User: The target is PurS, a phosphoribosylformylglycinamidine synthase subunit from Alphaproteobacteria.

Target sequence: MTSEETTFRFKVEVVLKNGVLDPQGEAIKQSININRLGNVLEAKQGKLFELSVSSKNIEYAIKDVEKICSDLLTNSVIEDYKYYEVSE

Starting nanobody, numbered sequentially along the chain: QVQLQESGGGLVQTGGSLRLSCKASGRTSSIGTTAWSRQAPGKQREFVASITRVVDKTYYSGSVKGRFTVSRDNAKETVYLQMNDLKPEDSAVYYCAASKNYNTKGNLGDYAYWGRGTQVTVSS

Predicted starting complex, target first:
Amino acid sequence: MTSEETTFRFKVEVVLKNGVLDPQGEAIKQSININRLGNVLEAKQGKLFELSVSSKNIEYAIKDVEKICSDLLTNSVIEDYKYYEVSE
Amino acid sequence: QVQLQESGGGLVQTGGSLRLSCKASGRTSSIGTTAWSRQAPGKQREFVASITRVVDKTYYSGSVKGRFTVSRDNAKETVYLQMNDLKPEDSAVYYCAASKNYNTKGNLGDYAYWGRGTQVTVSS
Repeated sequence: MTSEETTFRFKVEVVLKNGVLDPQGEAIKQSININRLGNVLEAKQGKLFELSVSSKNIEYAIKDVEKICSDLLTNSVIEDYKYYEVSE
Repeated sequence: QVQLQESGGGLVQTGGSLRLSCKASGRTSSIGTTAWSRQAPGKQREFVASITRVVDKTYYSGSVKGRFTVSRDNAKETVYLQMNDLKPEDSAVYYCAASKNYNTKGNLGDYAYWGRGTQVTVSS
């Protein structure tokens, strides 16, 4: 049964949409500037997910990943995501 | 390393049709999305259309929707832009671009690989 499936690996990058308030990013920017670590004009945080998906083929895996991203990993009102397949 | 080469540009009359090709070479398996953009003299480069590699999901700018069709031939590693009902304002250099992401849309800054462009001129 499971011997017909292949493991596909993805990275999913999640960030806040443009214009969404990011208080933690602002705090990080202030700390960088106060500690004189550089001249940072903006800091925004995001999430990175690594997914290993068992599926019949890449097409089914992509459908699963998009549903996982939209239904679970992101709040589509305030966040955007990008994803790509990785080898090994 | 992905290399993109556009072809199929030329001179065409208003109302005419033209098909552009974008052939990818190198590490083409790393391409998740391919897009067409264009730049007219004195204007900023703008998004035209895109297609995703595996599921062939397409997106179009409002100015070309209904007139242009993007499609893909996996065996030839080629993406096409079929341009119908061409207008003088479609005159531009058309560029092919590629991104590793499977869900890249119309933000041209998200595309890492670019071709050299092909000129399309629509005469009245």

All structures and effects here are computed predictions, with nothing measured in a lab.

What do the binder mutations p.Val54Leu and p.Lys100Met do?

Reply: They give a large predicted loss. In the starting binder, Val54 in CDR2 rests against target helix residues Ile58, Glu59 and Ile62, and Lys100 in CDR3 lies against target Tyr84. The variant cannot be placed reliably, so its contacts are unknown.

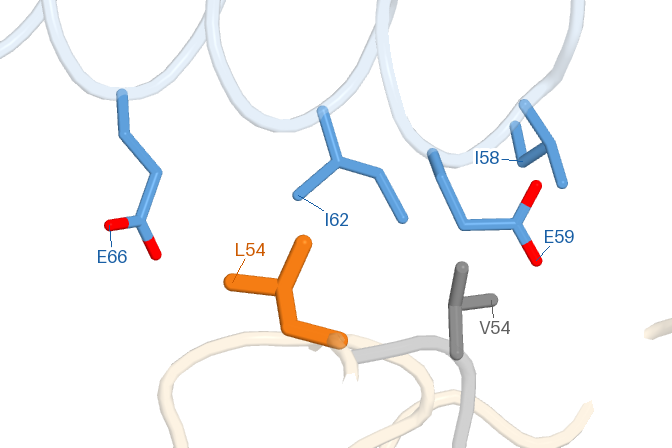
p.Val54Leu is shown with the old side chain gray, the new one orange, and target Ile58, Glu59, Ile62 and Glu66 blue. Each close-up shows one of several predicted models, with close polar atoms joined by dashes; a bond that most other predictions lack is treated as absent in the text.

User: What about p.Val55Lys with p.Lys100Leu?

Reply: Predicted affinity falls sharply. Binder Val55 originally just grazes target Glu59 and Ile62, while Lys100 meets target Tyr84. No dependable structure emerges to separate the two effects.

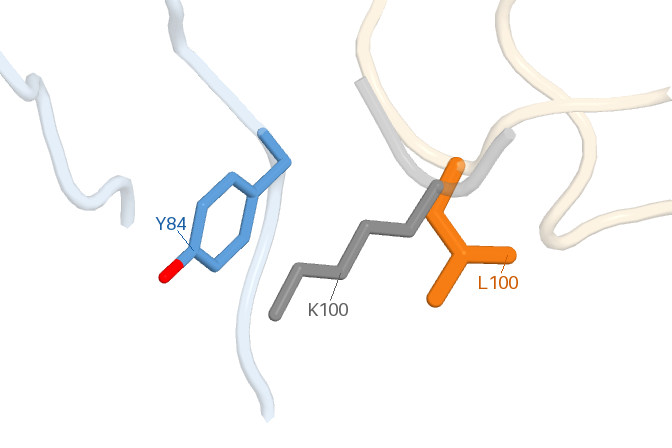
p.Lys100Leu appears beside target Tyr84.

User: And p.Val54Gly, p.Val55Thr, p.Tyr102Phe and p.Asn103Trp?

Reply: These are computed to be strongly unfavorable, with no trustworthy pose. Binder Tyr102 originally contacts target Phe10, Ile62, Tyr83 and Glu85, hydrogen-bonding to Glu85 and, backbone to backbone, to Tyr83. Binder Asn103 hydrogen-bonds to the target backbone at Tyr81 and Tyr83, which bulky tryptophan probably cannot mimic.

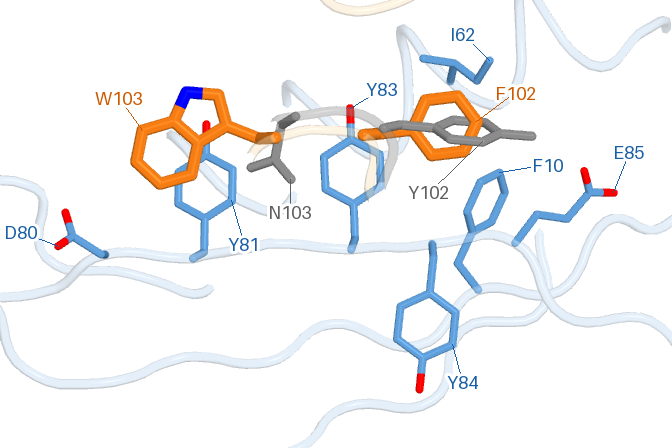
p.Tyr102Phe and p.Asn103Trp appear with target Phe10, Ile62, Tyr81 and Tyr83.

User: How do p.Val55His, p.Asn101Phe, p.Tyr102Trp and p.Asp110Gln fare?

Reply: Predicted binding is greatly reduced, and the geometry is uncertain. Neutral glutamine cannot keep binder Asp110's salt bridge to target Lys82, which may contribute.

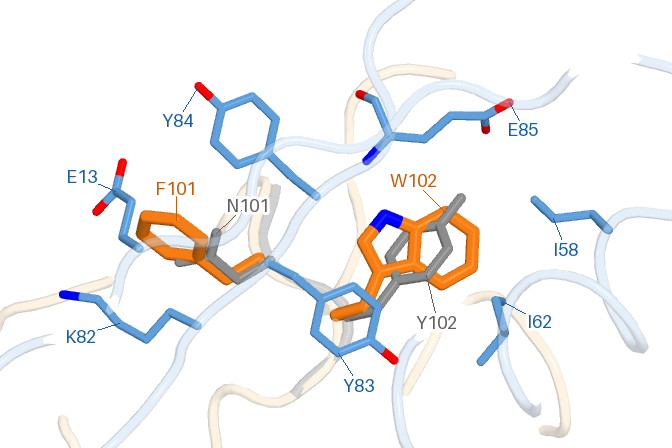
p.Tyr102Trp and p.Asn101Phe appear with target Glu13, Ile62, Lys82 and Tyr83.

User: What happens with p.Asn101Leu and p.Asn103Phe?

Reply: Predicted affinity falls. Binder Leu101 sits against target Lys82 and Tyr84, which asparagine only brushes. Binder Phe103 touches target Tyr81 and Tyr83 but gives up the hydrogen bonds to their backbone, perhaps a poor trade. Binder Val54 and Lys100 also lose contact with target Ile58 and Tyr84, respectively.

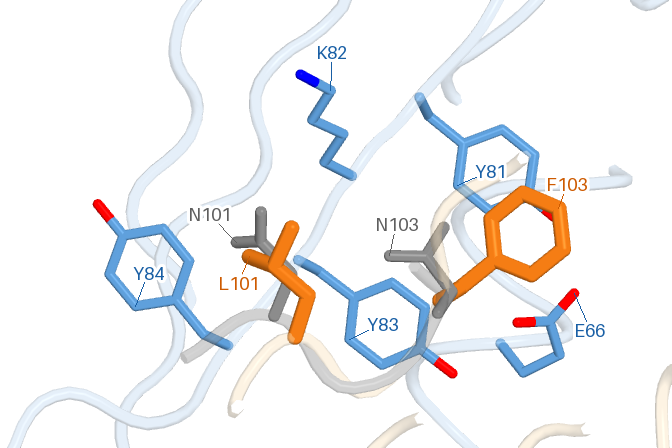
p.Asn103Phe and p.Asn101Leu appear with target Tyr81, Lys82, Tyr83 and Tyr84.

User: And p.Lys100Leu with p.Asn103Lys?

Reply: The pair is expected to reduce affinity greatly. No reliable complex results, but lysine may be too long to reproduce binder Asn103's bonds to the target backbone.

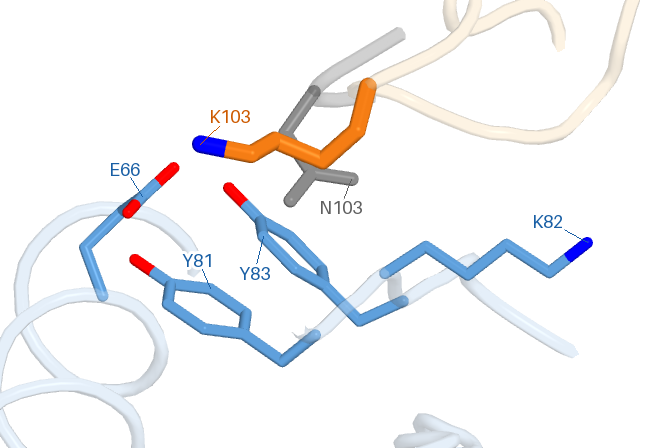
p.Asn103Lys appears with target Glu66, Tyr81, Lys82 and Tyr83.

User: What about p.Lys57Arg, p.Lys100Leu, p.Asn101His and p.Asn103Phe?

Reply: The predicted loss is large. Binder Lys57 and Asn101 have little contact to lose, so replacing Lys100 and Asn103 is the likelier cause, although the uncertain pose cannot confirm this.

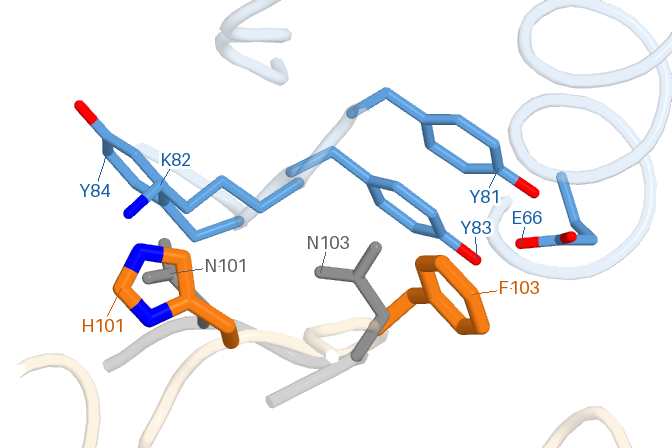
p.Asn103Phe and p.Asn101His appear with target Tyr81, Lys82, Tyr83 and Tyr84.

User: How does p.Lys100Val with p.Asn103Glu compare?

Reply: It is computed to be unfavorable. Binder Val100 hardly reaches target Tyr84. Binder Glu103 loses the hydrogen bonds to the target backbone and sits near target Glu66, where the like charges probably repel.

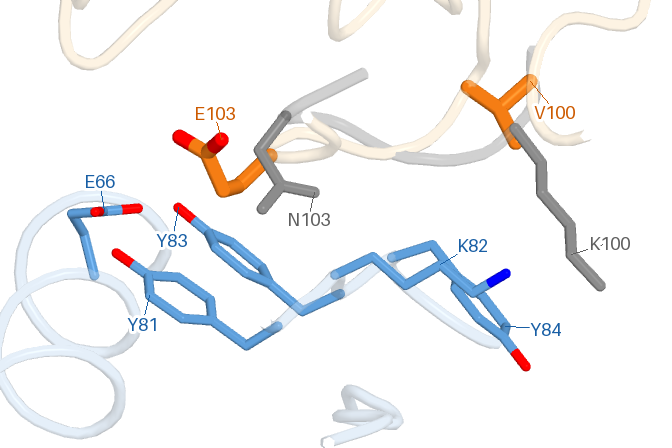
p.Asn103Glu and p.Lys100Val appear with target Glu66, Tyr81, Tyr83 and Tyr84.

User: And p.Tyr102Leu with p.Asn107Asp?

Reply: Predicted affinity rises, and this variant replaces the start as the running best. Binder Leu102 keeps the backbone bond to target Tyr83 and the contacts with Phe10 and Ile62, while exchanging target Glu85 for Tyr84. An aliphatic side chain may suit this largely hydrophobic patch. Binder position 107 makes no lasting contact either way, but its effect is not isolated.

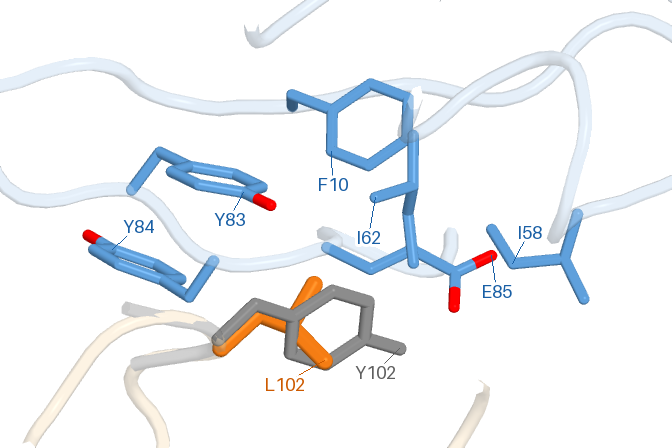
p.Tyr102Leu appears with target Phe10, Ile62, Tyr83, Tyr84 and Glu85.

User: On that background, what do p.Lys100Arg and p.Leu102Trp do?

Reply: Predicted binding is reduced. Binder Arg100 adds a salt bridge to target Glu13 and a hydrogen bond to Tyr84, and binder Trp102 additionally reaches target Ile58 and Glu85. These richer contacts do not explain the result.

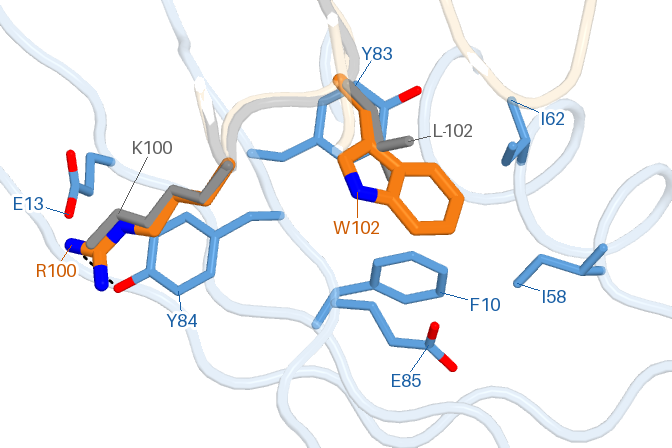
p.Leu102Trp and p.Lys100Arg appear with target Glu13, Ile58, Tyr84 and Glu85.

User: What about p.Val55Leu, p.Lys100Trp, p.Leu102His and p.Asn103Thr?

Reply: Predicted affinity drops steeply. Binder Trp100 only skims target Tyr84, the more polar His102 loses target Phe10 and Tyr84, and Thr103 bonds to the target backbone at Tyr81 but no longer Tyr83. Binder Val54 also leaves target Ile58 and Glu59, so several anchors seem to weaken together.

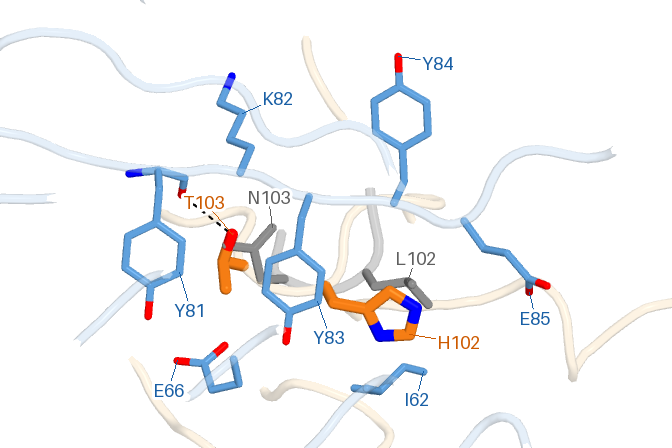
p.Leu102His and p.Asn103Thr appear with target Ile62, Tyr81 and Tyr83.

User: And p.Val54Ile, p.Lys100Ile, p.Asn101Leu and p.Asp110Ala?

Reply: They bring a large predicted loss. Binder positions 54, 100 and 101 keep their partners, while Ala110 loses the salt bridge to target Lys82. That missing charge pair is a plausible cause, though it is not tested alone.

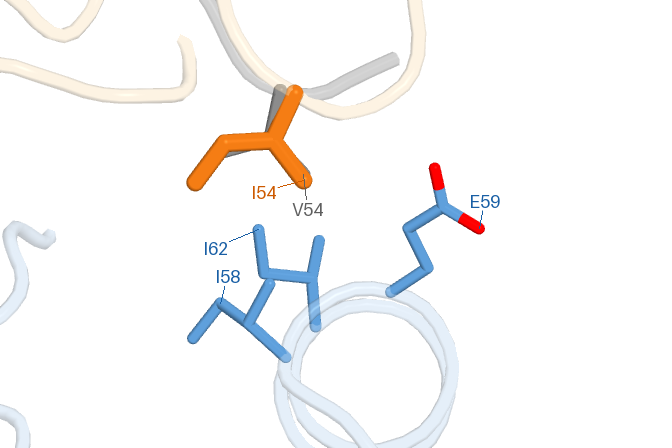
p.Val54Ile appears with target Ile58, Glu59 and Ile62.

User: How do p.Val54Leu, p.Lys100Ala, p.Asn101His and p.Asn103Asp fare?

Reply: They are computed to be highly unfavorable, leaving no credible pose. Aspartate lacks binder Asn103's side-chain hydrogen-bond donor, and alanine offers target Tyr84 little surface, so either could contribute.

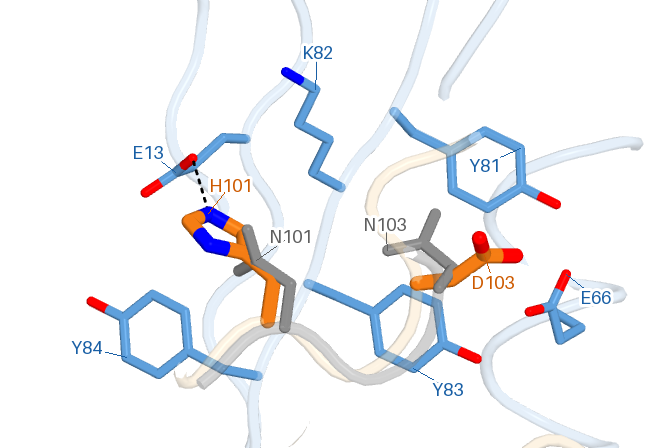
p.Asn101His and p.Asn103Asp appear with target Glu66, Tyr81, Lys82 and Tyr83.

User: What about p.Asn103Val with p.Asp110Tyr?

Reply: Predicted binding is much reduced. The arrangement is unresolved, but these side chains can supply neither the hydrogen bonds to the target backbone nor the salt bridge to target Lys82.

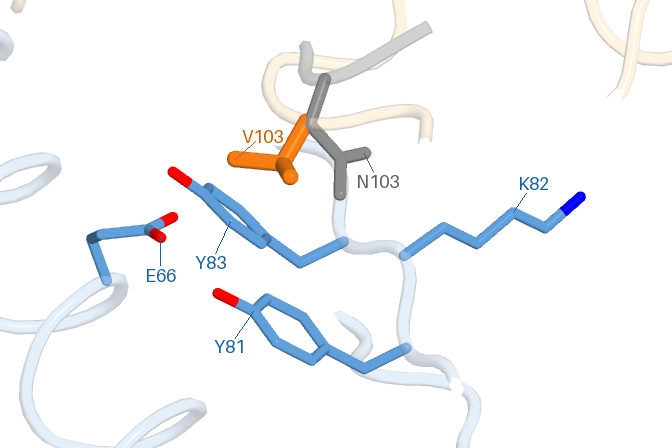
p.Asn103Val appears with target Tyr81, Lys82 and Tyr83.

User: And p.Val54Arg, p.Lys100Met, p.Leu102Val and p.Asp110Trp?

Reply: This set is expected to reduce affinity. Binder Arg54 gains a salt bridge to target Glu85 but leaves Glu59 and Ile62, while binder Met100 still meets target Tyr84. The shorter binder Val102 loses target Phe10, Ile62 and Tyr84, and Trp110 touches target Lys82 without pairing charges. These losses may outweigh the new bridge.

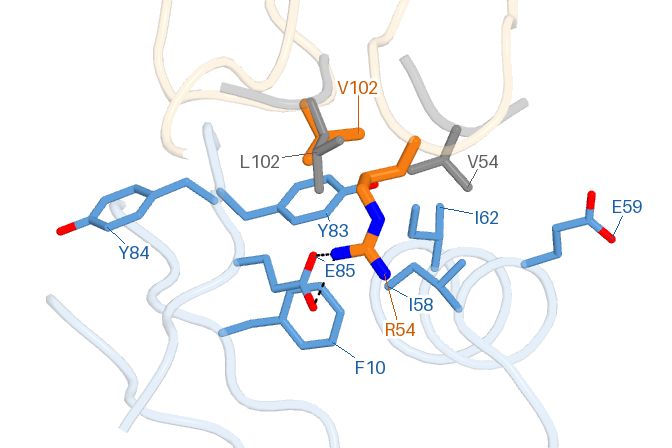
p.Leu102Val and p.Val54Arg appear with target Phe10, Ile58, Ile62 and Glu85.

User: What do p.Val54Asp and p.Asp110Glu do?

Reply: Predicted affinity falls. Binder Glu110 preserves the bridge to target Lys82. Binder Asp54 seems the likelier cause, since it loses target Glu59 and Ile62 and brings negative charge near target Glu85.

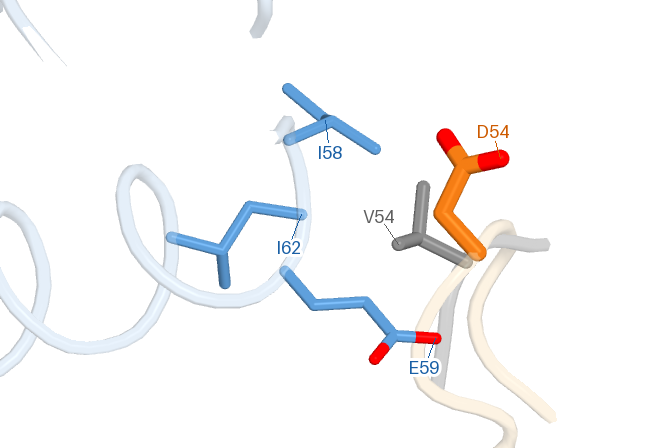
p.Val54Asp appears with target Ile58, Glu59 and Ile62.

User: How about p.Asn101Tyr with p.Leu102Phe?

Reply: This is a predicted gain, and both mutations enter the running best. Where binder Asn101 leans on target Lys82, Tyr101 spreads across target Glu13, Lys82, Tyr83 and Tyr84 and hydrogen-bonds to Glu13. A broad ring with a polar tip seems to suit this mixed surface. Binder Phe102, trading target Phe10 for Glu85, may also contribute.

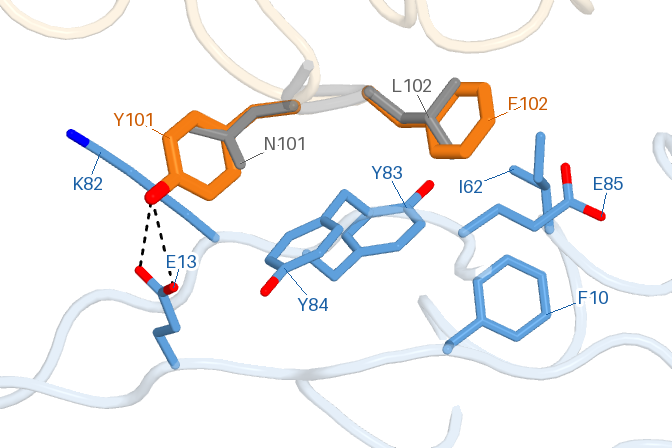
p.Leu102Phe and p.Asn101Tyr appear with target Glu13, Ile62, Lys82 and Tyr84.

User: From there, what about p.Arg27Val, p.Asp56Gly, p.Phe102Ile and p.Gly106Asn?

Reply: Predicted binding is improved, making this the running best. Binder Ile102 regains target Phe10, releases Glu85 and keeps the backbone bond to target Tyr83, again suggesting a good aliphatic fit. Binder Val27 drops arginine's faint contact with target Ser87, and binder positions 56 and 106 have no stable partners, but no single mutation can take the credit.

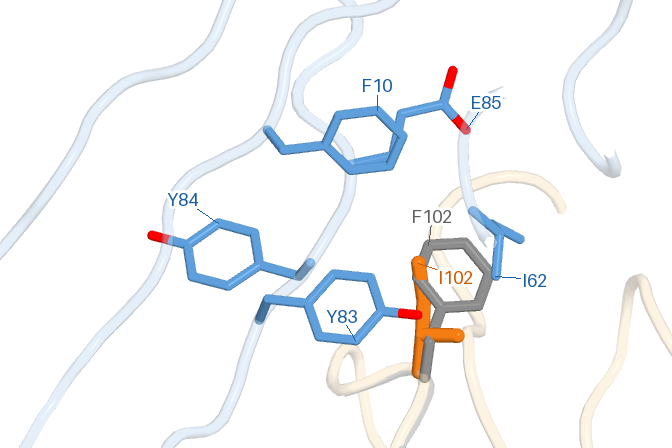
p.Phe102Ile appears with target Phe10, Ile62, Tyr83 and Tyr84.

User: And p.Lys100Leu with p.Tyr101Trp?

Reply: Predicted affinity falls sharply. Binder Leu100 scarcely meets target Tyr84, and Trp101 covers the same residues as tyrosine but lacks its hydrogen bond to target Glu13. Binder Asn103 also switches from the target backbone to Glu66, suggesting a shifted interface.

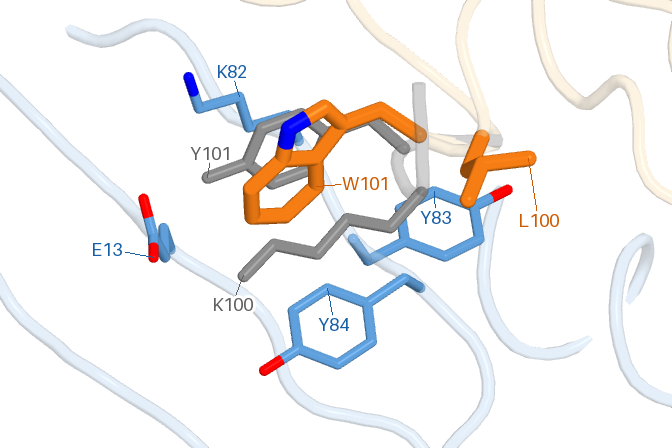
p.Tyr101Trp and p.Lys100Leu appear with target Glu13, Lys82, Tyr83 and Tyr84.

User: Which design is best overall, and what does this target want?

Reply: The best carries p.Arg27Val, p.Asp56Gly, p.Asn101Tyr, p.Tyr102Ile, p.Gly106Asn and p.Asn107Asp, with a confidently modelled interface and a large predicted gain over the start.

Its sequence is: QVQLQESGGGLVQTGGSLRLSCKASGVTSSIGTTAWSRQAPGKQREFVASITRVVGKTYYSGSVKGRFTVSRDNAKETVYLQMNDLKPEDSAVYYCAASKYINTKNDLGDYAYWGRGTQVTVSS

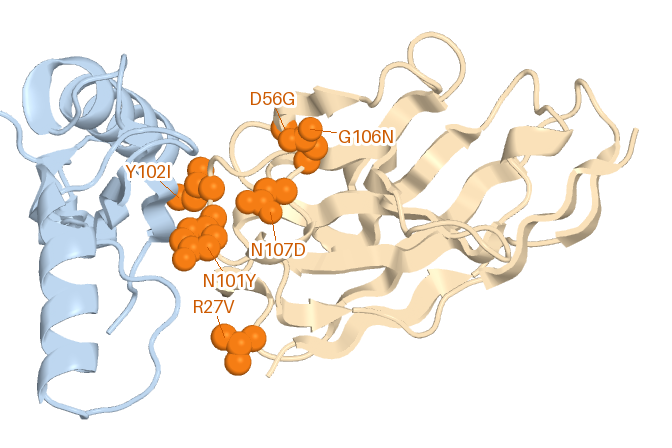
The final complex shows the target in pale blue and the binder in pale orange, with side chains that differ from the start as orange spheres.

The predictions favor a CDR3 that follows the target strand from Tyr81 to Tyr84. Binder position 101 does best with tyrosine, bonding to target Glu13. Position 102 pairs its backbone with target Tyr83 and favors a medium hydrophobic side chain, such as isoleucine, that reaches target Phe10 and Ile62.

They also favor keeping the binder's small hydrophobic Val54 on the target helix, Lys100 against target Tyr84, Asn103's amide on the target backbone, and acidic Asp110 opposite target Lys82. Every variant replacing any of these is a predicted loss, though none changes alone. The predictions argue against acidic residues at binder positions 54 and 103, and against trading hydrogen bonds or the salt bridge for bulk.